Fitting a helical minibinder to the NTR domain of mouse secreted frizzled-related protein 2

A surface of strands and loops poses a chemical problem: a binder must cover its hydrophobic side chains while compensating neighboring polar groups for the water they lose. This site on the NTR domain of mouse secreted frizzled-related protein 2 mixed such side chains with charges and exposed backbone.

Target sequence: CEACKTKNEDDNDIMETLCKNDFALKIKVKEITYINRDTKIILETKSKTIYKLNGVSERDLKKSVLWLKDSLQCTCEEMNDINAPYLVMGQKQGGELVITSVKRWQKGQREFKRISRSIRKLQC

Starting 75-residue binder: NRRRRQFRVLARYARSMAEHVIELGITDRDEMRAIVAVIERDARTVRRMGPPDDPLQIRIAGLLAELRRQLAALN

All structures and binding effects described here were computed, and none was tested by experiment. The binder's first helix lay along the target's Lys30 to Ile35 strand and Asn80 to Asn83 loop, while its second met the target loop around Gln73. Each round made substitutions in the reference, the best binder so far.

Round 1. Asp42 to Glu with Gly62 to Ala had a negative predicted binding outlook. The longer acid kept the hydrogen bond and packing with target Thr75, and position 62, in the third helix, stayed off the interface. Elsewhere, binder Val9 left target Ile32 and binder Arg12 lost its salt bridge to target Glu31, possibly explaining the decline.

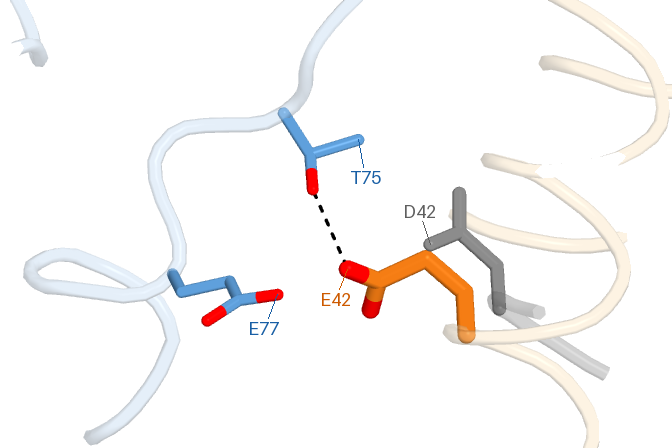
Asp42 to Glu near target Thr75 and Glu77, with the old side chain gray, the new one orange and target residues blue. Throughout, dashed lines are the polar contacts of just the one model drawn; only those that persist from model to model count as bonds in the text.

Round 2. Arg2 to Leu with Arg5 to Val would, on this prediction, weaken binding. Arg2 had rested against target Asn83, while Arg5 had paired with target Glu44 and hydrogen-bonded to the Lys30 backbone. Hydrocarbon side chains cannot supply those polar bonds, perhaps explaining why the binder could not be placed reliably.

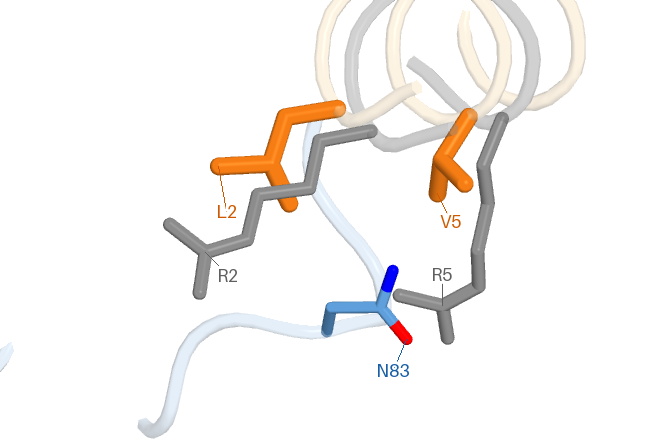
Arg2 to Leu and Arg5 to Val near target Asn83, with the old binder superimposed on the new pose.

Round 3. Val9 to Ile with Arg12 to Asn yielded a binder expected to grip less firmly than the reference. Ile9 kept target Ile82 but lost Ile32. The short, neutral Asn12 could not replace the salt bridge to target Glu31, and binder Gln6 lost its backbone hydrogen bonds to the target.

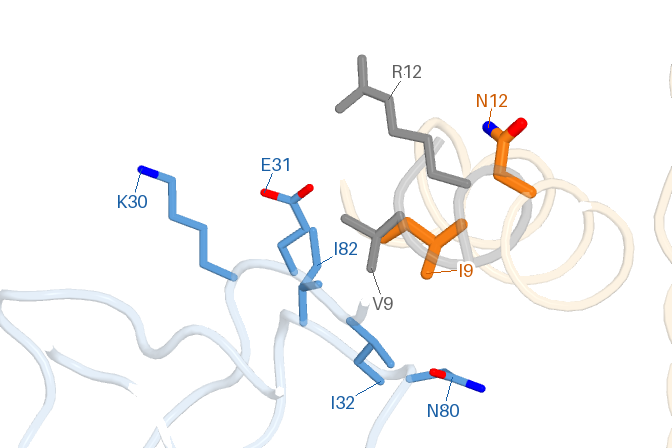
Val9 to Ile and Arg12 to Asn near target Glu31, Ile32 and Ile82.

Round 4. Under Tyr13 to Pro with His20 to Phe, predicted affinity fell sharply. Tyr13 had covered target Ile32 through Tyr34, and His20 had hydrogen-bonded to the target's Tyr34 backbone. No dependable pose emerged. Proline probably disrupted the first helix, although its effect was not isolated.

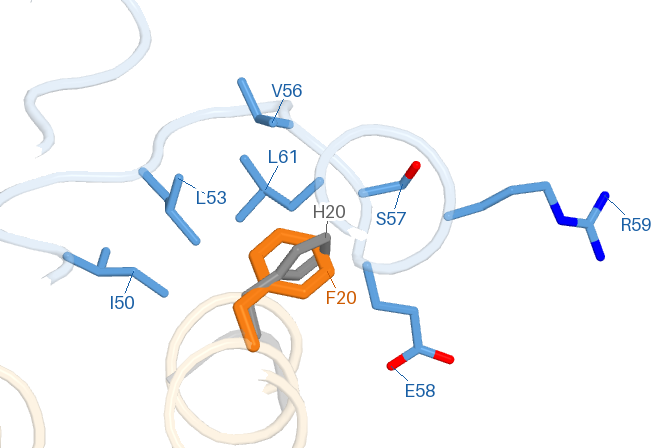
His20 to Phe near target Leu53, Val56 and Leu61, with the old binder superimposed on the new pose.

Round 5. Tyr13 to Pro with Ser16 to Gly had a strongly negative computed outlook. Ser16 had bonded to the backbone of target Tyr34, but the variant's placement was uncertain. Both new residues disfavor helices, again suggesting damage to the structure that presented the contacts.

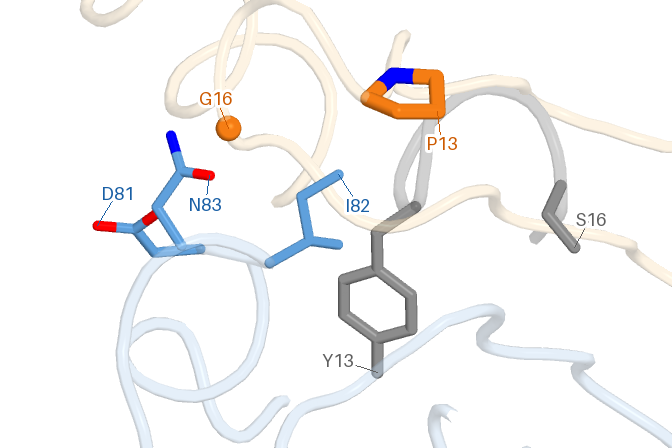
Tyr13 to Pro and Ser16 to Gly near target Asp81, Ile82 and Asn83, with the old binder overlaid on the new pose.

Round 6. Arg5 to Ile with Glu31 to Ala would, as modeled, make binding much weaker. The substitutions removed the charged partners of target Glu44 and Arg37, respectively, and left no well-defined complex. Salt bridges may have helped orient both helices. The starting design remained the reference.

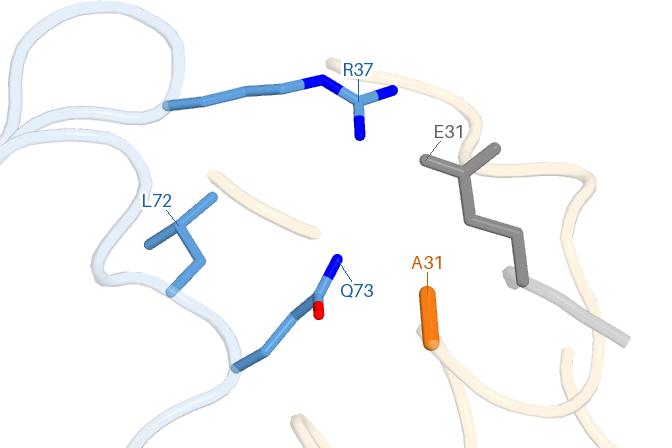
Binder Glu31 to Ala near target Arg37, Leu72 and Gln73.

Round 7. Gln6 to His with Tyr13 to Ser yielded a binder predicted to grip more firmly. His6 only grazed the target loop whose backbone Gln6 had bonded, while Ser13 exchanged tyrosine's broad packing for a hydrogen bond to target Tyr34. Binder His20 and Leu24 reached target Asn36, suggesting that reduced bulk let the helix settle differently. Both substitutions were carried forward.

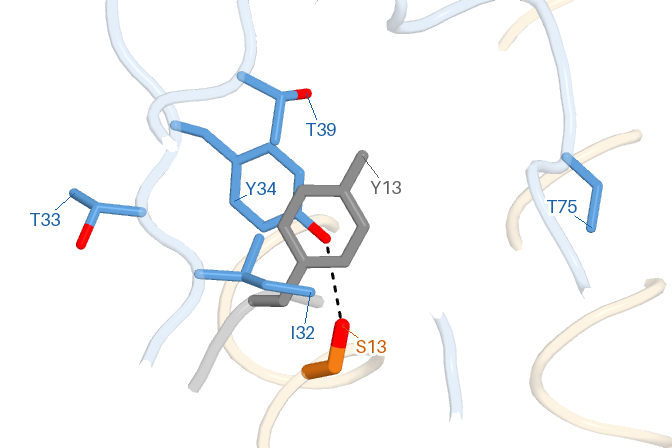
Tyr13 to Ser near target Ile32, Thr33, Tyr34 and Thr39.

Round 8. Under Arg5 to Leu with Ser16 to Tyr, computed affinity held roughly steady. Leu5 lost arginine's hydrogen bond to target Asn83, and Tyr16 lay against target Tyr34 as serine had. Arg5 was perhaps dispensable here because it had already left target Glu44. Neither substitution was kept.

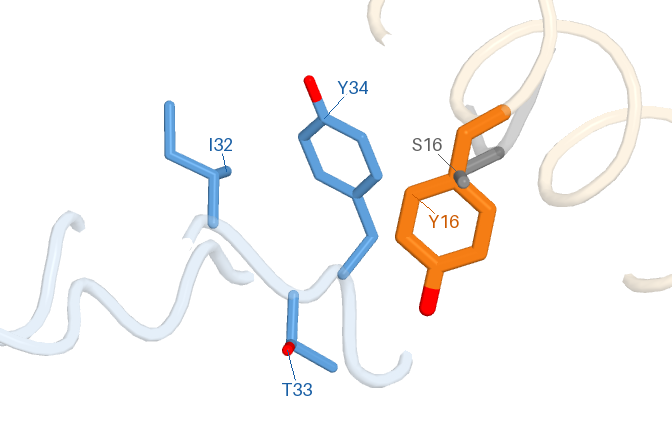
Ser16 to Tyr beside target Ile32, Thr33 and Tyr34.

Round 9. Val9 to Met with Ile35 to Val had an essentially neutral predicted outlook. Methionine extended the contact with target Ile82 to Asn80 and Asp81, whereas the smaller Val35 kept target Leu72 but lost Gln73. Gains and losses may have balanced, and the reference stood.

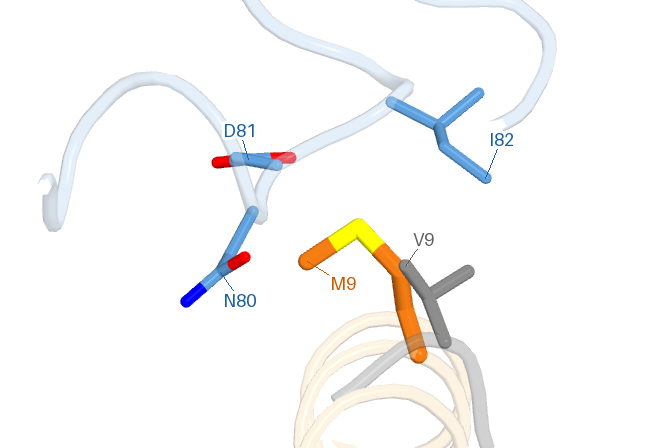
Val9 to Met beside target Asn80, Asp81 and Ile82.

Round 10. His6 to Gln with Ser16 to His would, on this prediction, strengthen binding. Glutamine, whose flexible amide both donates and accepts hydrogen bonds, again engaged the backbone of target Asn80 and Ile82. His16 touched target Thr33 as well as Tyr34. Either could have helped, and both entered the reference.

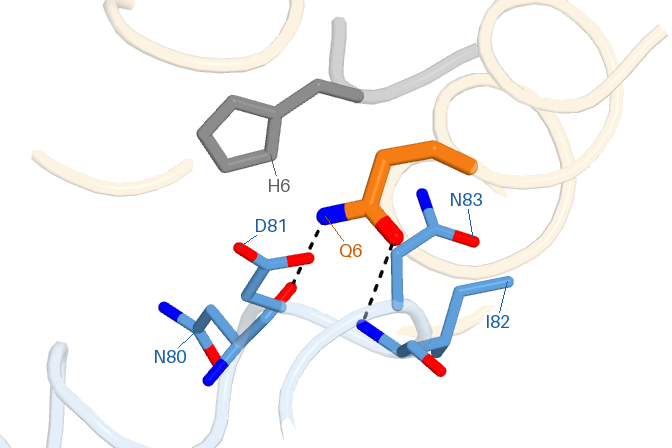
His6 to Gln beside target Asn80 through Asn83.

Round 11. Val38 to Ala with Asp42 to His yielded a binder expected to hold less firmly. Position 38 traded target Gln73 for Cys74 and Thr75, and His42 touched Thr75 where aspartate had lacked a steady partner. Losses along the first helix, including Gln6's bond to target Asn80, may have outweighed these gains.

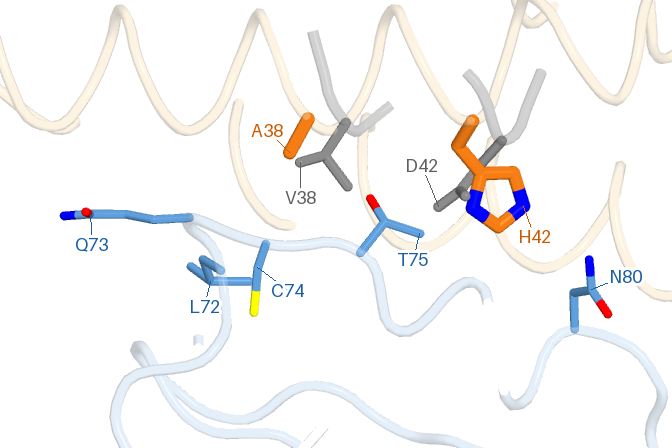
Val38 to Ala and Asp42 to His near target Gln73, Cys74 and Thr75.

Round 12. Under Ser13 to Val with Arg41 to Lys, modeled affinity went down. Lacking a hydroxyl, valine lost the hydrogen bond to target Tyr34 and scarcely reached it. Lysine preserved the salt bridge to target Glu77 but not arginine's packing against Thr75 and Glu77. Either loss could have mattered.

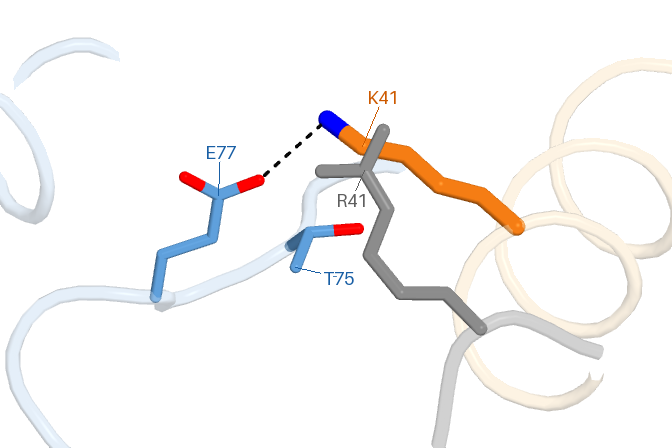
Arg41 to Lys near target Thr75 and Glu77.

Round 13. Arg2 to Tyr with Val9 to Gln had a negative computed outlook. Tyr2 left target Asn83 and bonded to Asp81. Gln9 added backbone hydrogen bonds at target Asn80 and Ile82, where valine had only touched Ile82, but binder Gln6 lost its Asn80 bond. The glutamines may have competed for one loop.

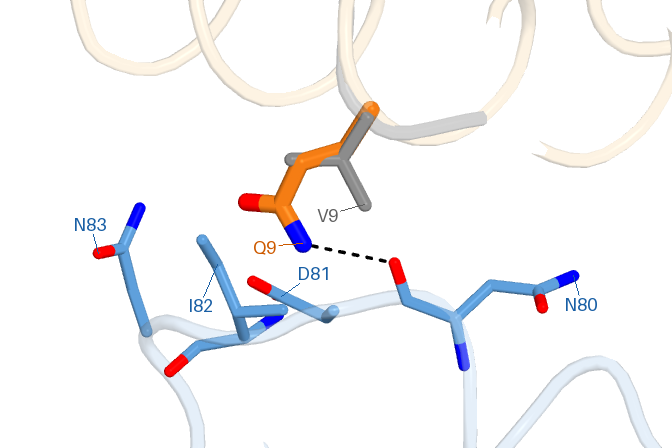
Val9 to Gln near target Asn80 through Asn83, with the old binder overlaid on the new pose.

Round 14. Gln6 to His with His16 to Phe would, as modeled, weaken binding greatly. His6 kept the bond to target Asn80 but lost Ile82, Phe16 lost target Thr33 and only brushed Tyr34, and binder Arg41 parted from target Glu77. Since His6 had accompanied a predicted gain in round 7, histidine alone was an unconvincing explanation.

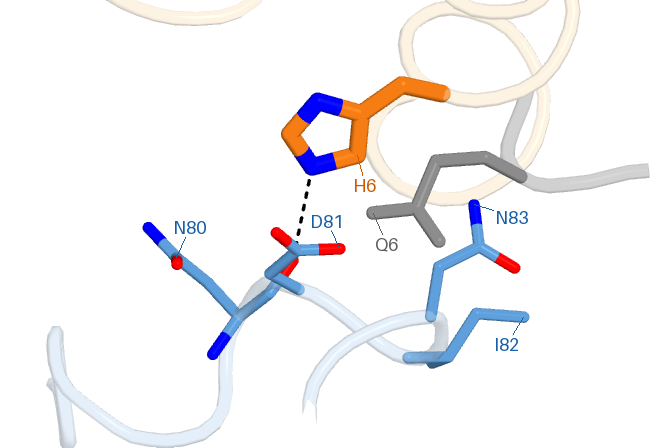
Gln6 to His beside target Asn80 through Asn83.

Round 15. His16 to Ser with His20 to Val yielded a binder predicted to grip more firmly than the reference. Ser16 replaced ring packing with hydrogen bonds to target Thr33 and the Tyr34 backbone. Val20 gave up a backbone bond to target Asn36 but nestled against it and Tyr34, and binder Arg12 regained target Glu31. Smaller side chains plausibly suited this strand, and both were kept.

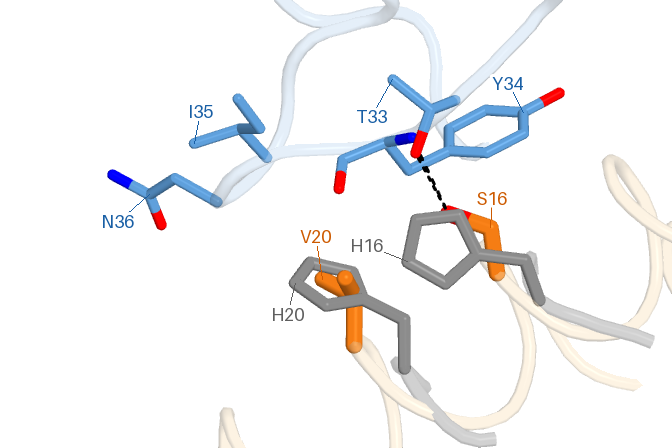
His16 to Ser and His20 to Val along target Thr33 through Asn36.

Round 15 gave the best design overall, with predicted binding far better than at the start. Because positions 6 and 16 had reverted, its only net substitutions were Tyr13 to Ser and His20 to Val.

Final binder: NRRRRQFRVLARSARSMAEVVIELGITDRDEMRAIVAVIERDARTVRRMGPPDDPLQIRIAGLLAELRRQLAALN

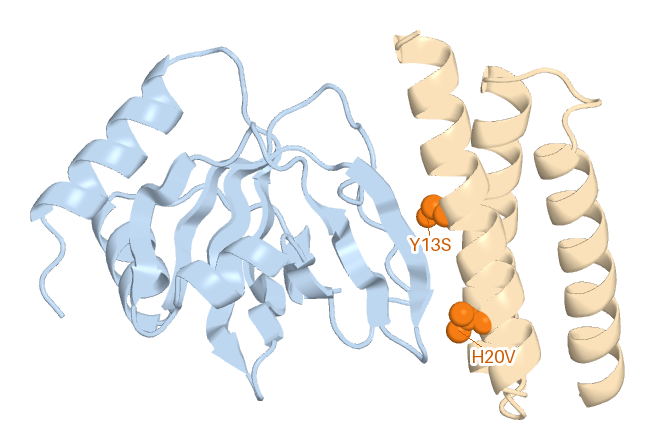
The final complex, with the target pale blue, the binder pale orange and side chains differing from the start as orange spheres.

The predictions favored compact binder residues facing the target strand: serine at 13 against Ile32, a hydrogen-bonding serine at 16 beside Thr33 and Tyr34, and valine at 20 against Tyr34 and Asn36. At the target's Asn80 to Ile82 loop, they favored glutamine at 6 for backbone bonding and a hydrophobic residue at 9. Binder Met17, Val21, Ile35 and Val38 supplied nonpolar cover for target Leu72 and Gln73, while binder Arg5, Arg12 and Glu31 complemented target Glu44, Glu31 and Arg37, respectively. Although paired substitutions left individual contributions uncertain, the predictions argued against proline within the first helix, removing engaged charges, phenylalanine at 16 and a competing amide at 9.